The starting design was a 66-residue minibinder that laid two helices and their connecting loop against the bleomycin resistance protein.

Target sequence: MDKMNPLVPELIVTDLAQSLAFYCNVLGFHIEYQRPEDKFAFLSFHGSQLMLEQDDLSDSPWRVGPLEQPFGRGLNLSIQCPDVRALAAAISQAGLALRKPIEERWYRQDDHSHGELNCLLQDPDGYLLRFTQSLGLIANTQLPSD

Starting design: SMTYEQAMERLRERTKESLELFREYLRQNGITGERAREAEEARKRVLRANFDAEREAIREEFRRRQ

Backbone model:
């Protein structure tokens, strides 16, 4: 197994099998390891890592309050993706809808600009995912005109 | 701990598994015919991009060991 990243989010999910189908079968995440007896899975996607655990409805310190969908209100996970256009197409062809379609943004940094493509998607419990692809840095004289 | 060849073999196996898992999803959700072919083509583009990026990461890791 690859080394654990310094930050790894863990999401409580309502149905681990459903979440695994979404993340692995549709999006292409990989299961690094899992503990079926704990209904727990550790996933990776091009260097990003994510833990999923099914809600067992027990009272525990992990549940800071009642869980109501959409989960993760106010949180989004920015996940780097080598080809956001291809990912968005695969999501659409799997019959799923993006929350926000692909958007190209350029951010000025002095005499250069940094670009990215991104799109938004919610998982089965409503957790917000932002997939991003870096377009690199270009001089401001090379920016596309409107 | 992994050799270059072991890392590349794992990458190839995972790429193949990801495609099959996606095909399984399409079948289970009744997506067939032209829709399935289009979905699979889009998925192969994702898999190609991920494979190329991971291969470069593997090459860089083993280059640093020299």
């Amino acid at each position: 197994m690859d080394k654990m990243n310094p930050l790894v989010p863990e999401l409580i999910v309502t149905d681990l099998a459903q979440s695994l189908a979404f993340y692995c079968n549709v999006l292409g995440f990989h299961i690094e390891y899992q503990r079926p007896e704990d209904k727990f899975a550790f996933l990776s996607f091009h260097g990003s890592q994510l833990m999923l655990e099914q809600d067992d409805l027990s009272d525990s310190p992990w549940r800071v309050g009642p869980l109501e969908q959409p989960f993760g209100r106010g949180l989004n996970l920015s996940i780097q993706c080598p080809d956001v256009r291809a990912l968005a197409a695969a999501i659409s062809q799997a019959g799923l809808a993006l929350r926000k379609p692909i958007e190209e943004r350029w951010y000025r940094q002095d005499d250069h600009s940094h670009g990215e493509l991104n799109c938004l998607l919610q998982d089965p419990d409503g957790y917000l995912l932002r997939f991003t692809q870096s377009l690199g840095l270009i001089a401001n004289t090379q920016l596309p005109s409107d | 701990s992994m050799t270059y060849e072991q890392a590349m073999e794992r990458l190839r196996e995972r790429t193949k598994e990801s495609l099959e898992l996606f095909r399984e999803y399409l079948r289970q959700n009744g997506i067939t015919g032209e829709r399935a072919r289009e979905a699979e083509e889009a998925r192969k583009r994702v898999l190609r991009a991920n494979f190329d990026a991971e291969r470069e990461a593997i090459r860089e890791e083993f280059r640093r060991r020299q």

On binder helix 1, Arg10 formed a salt bridge with target Asp2, while Arg14 formed one with target Glu32 and rested on target His30. Binder Leu21 packed against target Asn25 and hydrogen-bonded to it through its own backbone. Binder Phe22 and Tyr25 covered target Val26 and Ala94, with the tyrosine also reaching target Asn25, and binder Ile31 met Ala94 from the loop. Binder helix 2 followed an alanine-rich target helix, placing Ala39 on Gln93, Ala42 on Ala89 and Ala90, and Val46 on Ala86 and Leu87.

All structures and outcomes described here were computed, and none was measured in the laboratory. Each step changed the binder of the best design so far, called the template, and was judged against it.

The first step, L21N/A53Y, gave a predicted loss. Binder Leu21 had packed on target Asn25, while binder Ala53, in helix 2, had only grazed target His46 and Pro82. The variant could not be placed reliably, so its new contacts were unknown. Asparagine may have offered too little nonpolar surface, or tyrosine may have needed too much room.

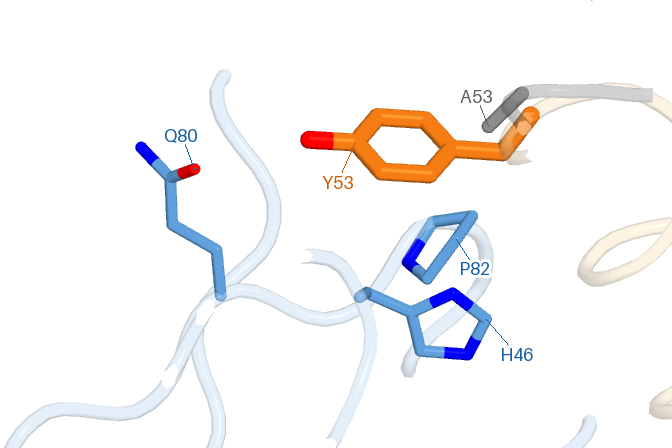
A53Y beside target His46, Gln80 and Pro82, with the old side chain in gray, the new one in orange and target residues in blue. In every panel, a dashed line is a polar contact in that particular model; the text follows the consensus of the predictions, so the two can differ.

V46I/E54M produced a large predicted loss. In helix 2, binder Val46 had sat on target Ala86 and Leu87, and binder Glu54 had been at the margin of target His46. No dependable binding geometry emerged. Isoleucine adds only one carbon, but that might matter between closely packed helices; removal of the glutamate charge could also have contributed.

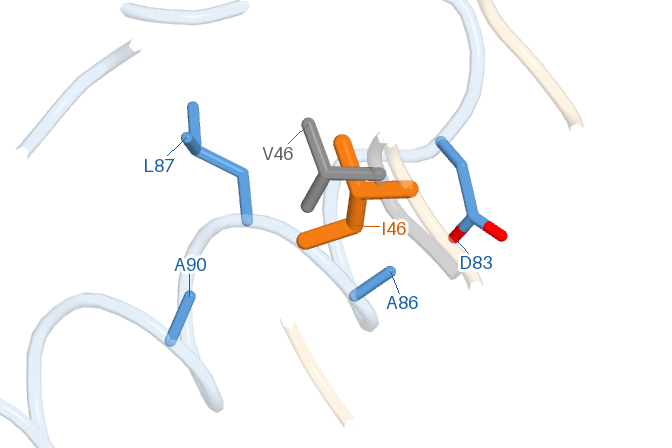
V46I, overlaid on the earlier pose, with target Asp83, Ala86, Leu87 and Ala90.

With I31V/A39P, the predicted loss was again large, and the binder's position became uncertain. Valine shortened the binder loop residue that had reached target Ala94. Proline replaced the binder alanine against target Gln93 and, lacking a backbone amide hydrogen, may have distorted helix 2.

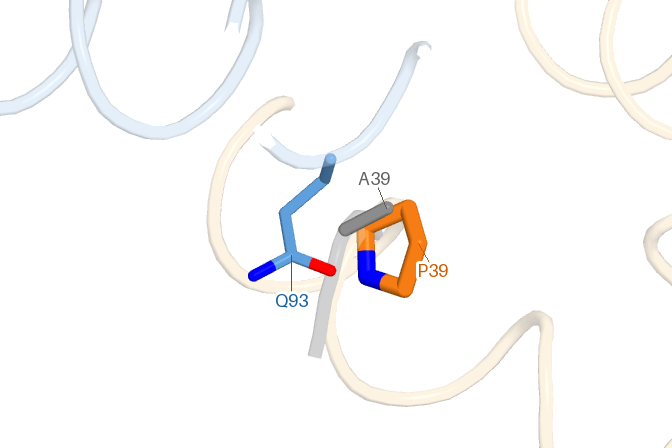
A39P next to target Gln93.

R14V/L26I/R43K brought a heavy predicted loss, with no well-defined complex. Binder Leu26 had only brushed target Gln93 and Ala94, and binder Arg43 had lain loosely near target Cys24 to Gly28 and Ala90. Binder Arg14 had been more engaged, and a short, uncharged valine could not reproduce its salt bridge to target Glu32, making that change a plausible cause.

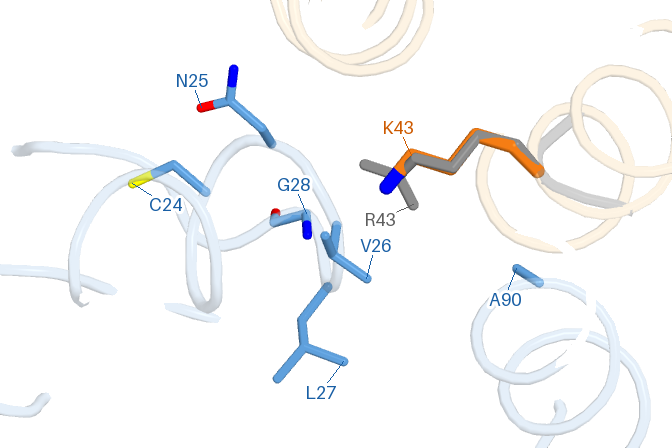
R43K, superimposed on the earlier pose, with target Cys24 to Gly28 and Ala90.

A large predicted loss followed Y25F/A39V. Binder Tyr25 had packed on target Asn25, Val26 and Ala94, and phenylalanine kept its ring but dropped its hydroxyl. Opposite target Gln93, valine introduced a branched side chain less suited to a helix than alanine. Without a reliable model of the complex, these effects could not be told apart.

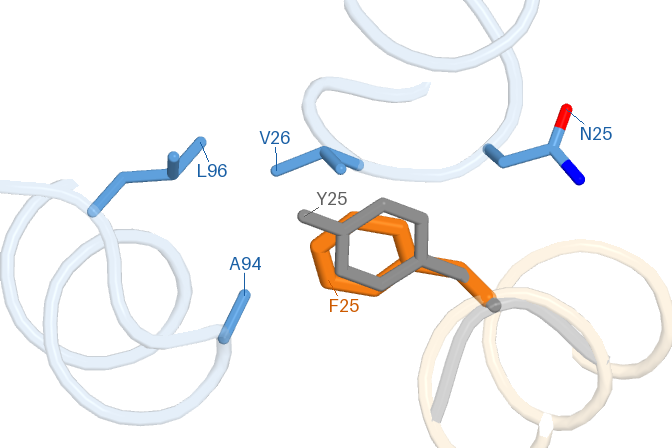
Y25F, placed on the earlier pose, with target Asn25, Val26, Ala94 and Leu96.

L21H/L26F also led to a large predicted loss and left the docking unresolved. Both changes put rings in place of helix 1 leucines, one packed on target Asn25 and the other at the edge of target Gln93 and Ala94. The polar histidine may have packed less well, or the phenylalanine may have crowded its neighbors.

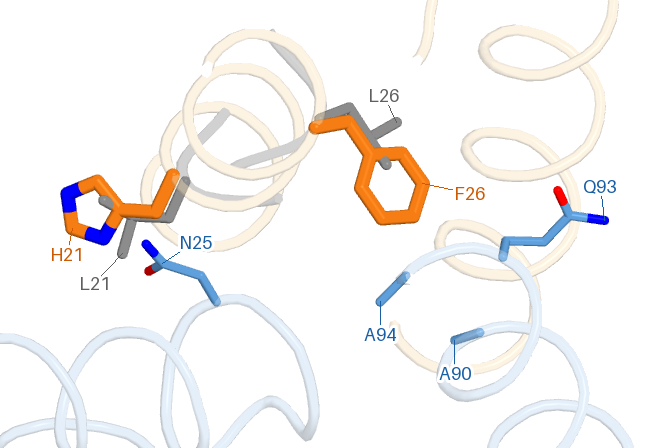
L21H and L26F near target Asn25, Ala90, Gln93 and Ala94.

For Y25I/V46L/A53T, the predicted loss was severe, and no trustworthy arrangement was found. Binder position 25 gave up the ring that had spanned target Val26 and Ala94. Binder positions 46 and 53, near target Ala86 and Pro82 respectively, both grew. As with V46I, extra bulk may have kept helix 2 from seating.

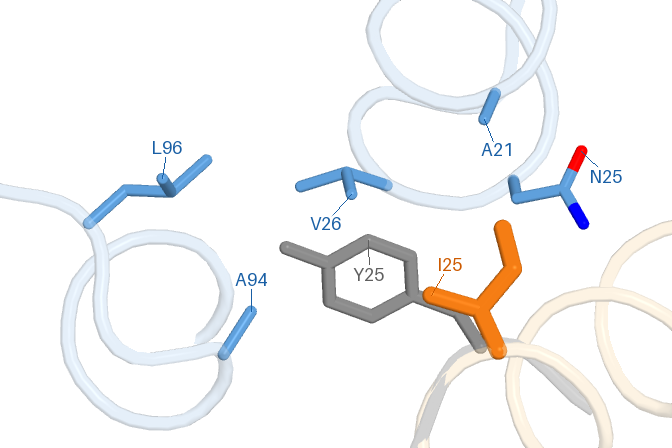
Y25I, overlaid on the earlier pose, with target Ala21, Asn25, Val26, Ala94 and Leu96.

R10K/R14Y/L21D resulted in a large predicted loss, with the binder's placement in doubt. Lysine retained the positive charge that had paired with target Asp2, but tyrosine removed the one facing target Glu32. Aspartate also put a negative charge where leucine had packed on target Asn25. Helix 1 probably matched this partly acidic surface less well.

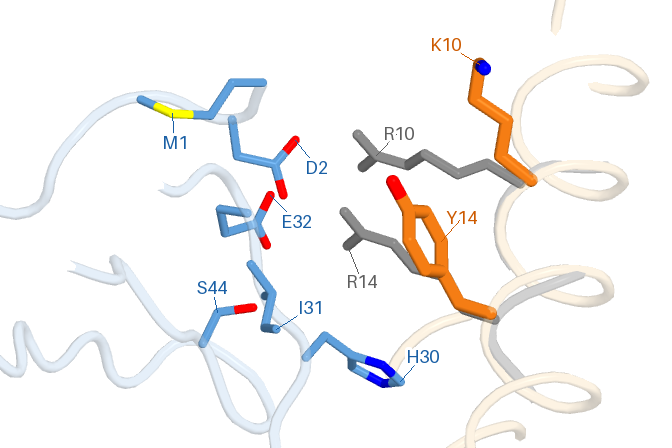
R14Y and R10K, set on the earlier pose, with target Met1, Asp2, His30, Ile31, Glu32 and Ser44.

I31F/E40V gave a predicted gain and became the template. Binder Phe31 packed on target Ala94, as isoleucine had, and neither glutamate nor valine at binder position 40, in helix 2, held a steady target contact. Nearby, binder Tyr25 gained a hydrogen bond to the backbone of target Ala94 and stopped packing on target Asn25, while binder Ala42 exchanged target Ala89 for Gln93. The broader ring may have settled the binder around the end of that target helix, although an indirect effect of Val40 could not be excluded.

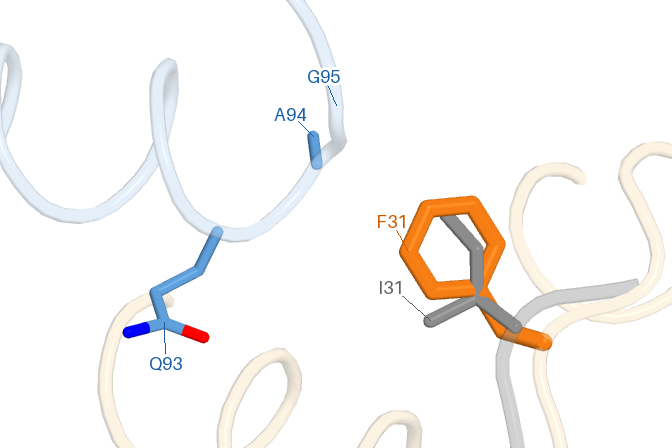
I31F with target Gln93, Ala94 and Gly95.

S18N/Q28A caused a large predicted loss, and the complex was no longer modeled with confidence. In helix 1, binder Ser18 had made only glancing contact with target Gly28 and His30, and binder Gln28 had no lasting target partner. These contacts did not explain the result.

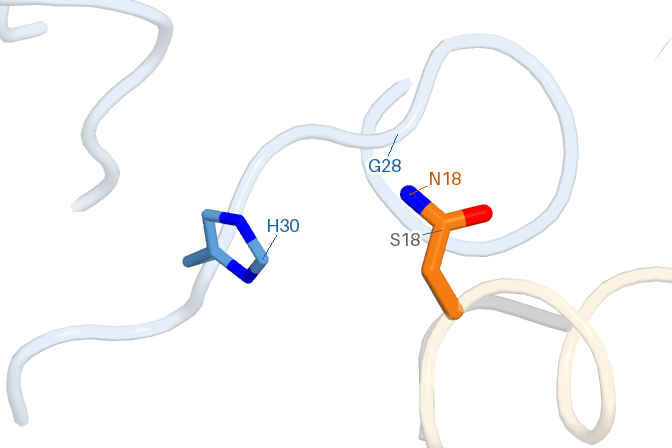
S18N near target Gly28 and His30.

The predicted loss from F31Q/A49V was large as well, with no settled binding mode. Glutamine replaced the binder ring on target Ala94 with a flexible polar side chain, probably a poorer partner for a methyl group. In helix 2, valine enlarged binder Ala49, which in this template packed on target Asp83.

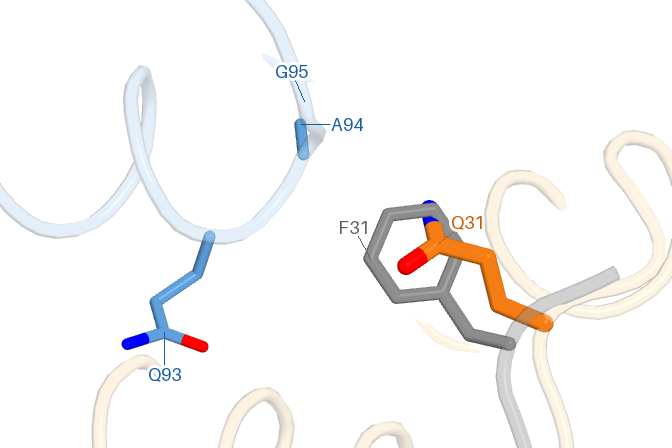
F31Q beside target Gln93, Ala94 and Gly95.

F22M/F31Y/E38K ended in a large predicted loss and an uncertain orientation. Both binder phenylalanines had packed on target Ala94; one became a flexible chain and the other acquired a hydroxyl, which can be costly to bury. E38K reversed a binder charge at the fringe of target Gln93. Disturbed packing around Ala94 was a possible explanation.

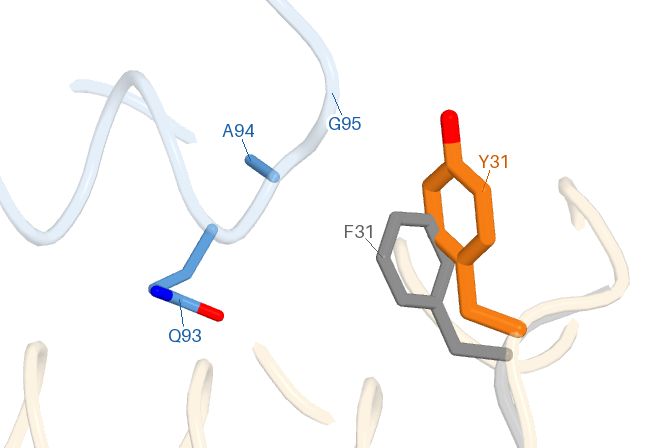
F31Y with target Gln93, Ala94 and Gly95.

L21Y/A53E incurred a large predicted loss, and its contacts could not be assigned. Tyrosine was bulkier than the binder leucine on target Asn25. Glutamate replaced a binder alanine that now packed on target Pro82, bringing length and negative charge close to target Asp83. Either might have spoiled the fit.

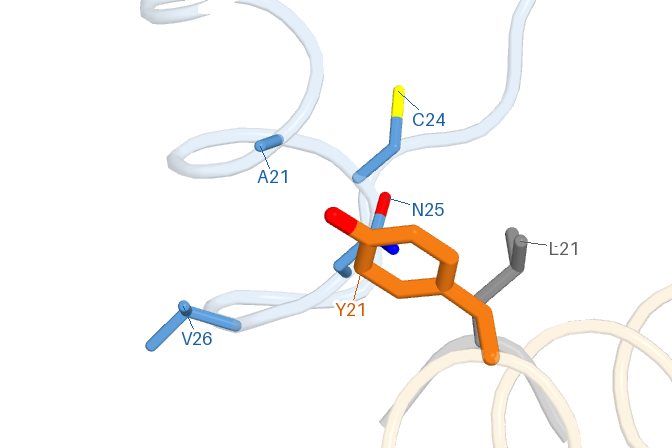
L21Y, superimposed on the earlier pose, with target Ala21, Cys24, Asn25 and Val26.

M2L/S18N/R43F yielded a large predicted gain and was carried forward as the template. Binder Asn18 packed on target Gly28, which serine had only skimmed; a glycine leaves room for a longer neighbor. Binder Phe43 gave up the hydrogen bond that Arg43 had made to the backbone of target Val26 in the preceding template, and only lightly touched target Asn25, Val26, Gly28 and Ala90. Binder Leu2 lacked the faint contact of Met2 with target Asp2. The contacts hardly accounted for so large a gain. Because S18N had also been part of a loss from the same template, its effect evidently depended on, or was outweighed by, the accompanying changes.

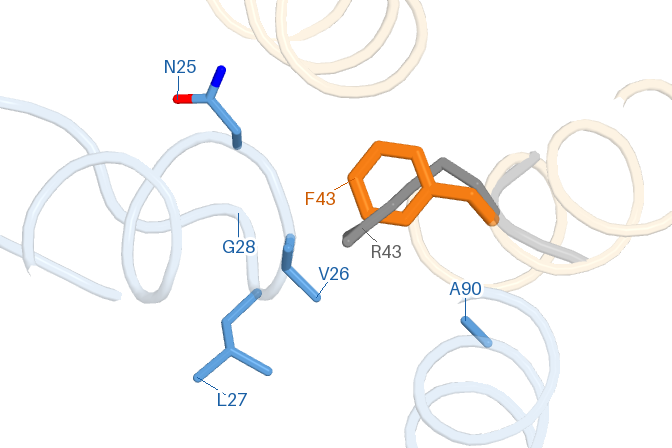
R43F near target Asn25, Val26, Leu27, Gly28 and Ala90.

N18D/F43L/R45M registered a large predicted loss, with no credible docked structure. Aspartate kept the shape of binder Asn18 but placed a charge against target Gly28, where it may have been poorly solvated. Leucine removed the ring at binder position 43, and methionine neutralized binder Arg45, which had only grazed target Ala86.

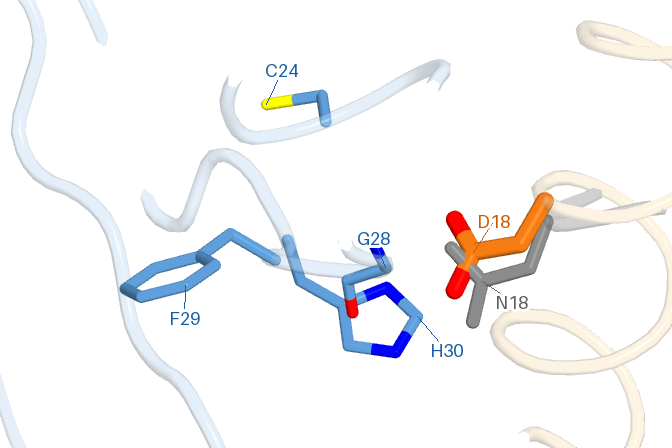
N18D, overlaid on the earlier pose, with target Cys24, Gly28, Phe29 and His30.

After E38D/A49Q came another large predicted loss and a poorly determined complex. Aspartate shortened a peripheral binder residue near target Gln93, and glutamine lengthened the one lying on target Asp83. Together with A49V, this suggested little spare room at binder position 49, though neither change was tested alone.

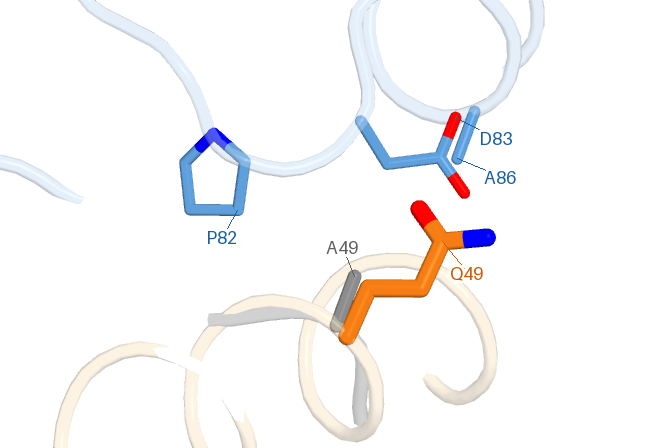
A49Q, placed on the earlier pose, with target Pro82, Asp83 and Ala86.

N18G/E38L carried a steep predicted loss, and the binder could not be located with confidence. Glycine removed the side chain that had packed on target Gly28 and may have loosened helix 1. Leucine replaced the binder glutamate beside target Gln93 with a nonpolar group.

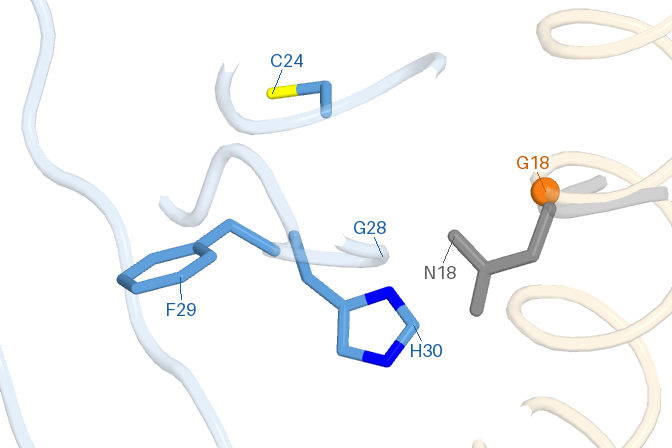
N18G near target Cys24, Gly28, Phe29 and His30.

With L21S/F31L/F43V, a large predicted loss was again accompanied by an undefined interface. All three binder side chains shrank: those packed on target Asn25 and Ala94, and the one lying lightly near target Val26 and Ala90. Reduced nonpolar coverage was a reasonable interpretation.

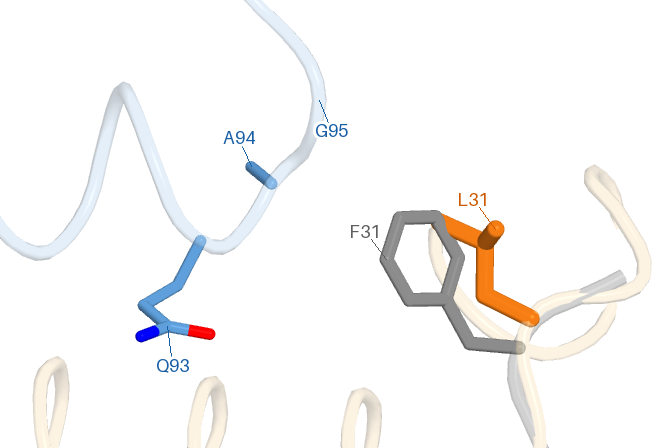
F31L, set on the earlier pose, with target Gln93, Ala94 and Gly95.

The best design overall combined I31F/E40V with M2L/S18N/R43F. It showed a large predicted gain over the start and a confidently modeled interface, in which binder Asn50 also hydrogen-bonded to target His46 and packed on it and on target Pro82.

Final design: SLTYEQAMERLRERTKENLELFREYLRQNGFTGERAREAVEAFKRVLRANFDAEREAIREEFRRRQ

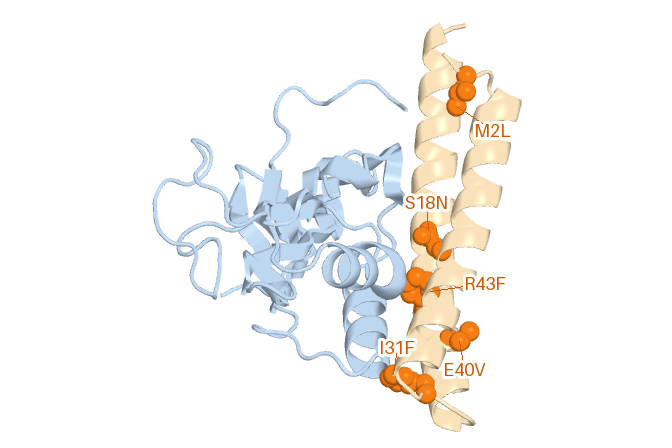
The whole final complex, with the target in pale blue, the binder in pale orange and side chains that differ from the start as orange spheres.

Since changes always came in groups, preferences at single positions remained inferences. The predictions favored an aromatic cluster of binder Phe22, Tyr25 and Phe31 around target Ala94, with Tyr25 also covering target Val26 and hydrogen-bonding to the Ala94 backbone. Along helix 1 they favored arginines at binder positions 10 and 14 for target Asp2 and Glu32, a neutral asparagine at 18 over target Gly28, and leucine at 21 against target Asn25. Along helix 2 they favored compact side chains, namely binder Ala39, Ala42, Val46, Ala49 and Ala53, facing the target surface from Gln93 to Pro82, with binder Asn50 as a polar partner for target His46. Binder Phe43 belonged to the favored combination despite its light contact.

The predictions disfavored variants that enlarged those compact residues, replaced binder Leu21, removed the charge at binder position 14, put aspartate or glycine at 18, or made the binder's aromatic cluster smaller or more polar.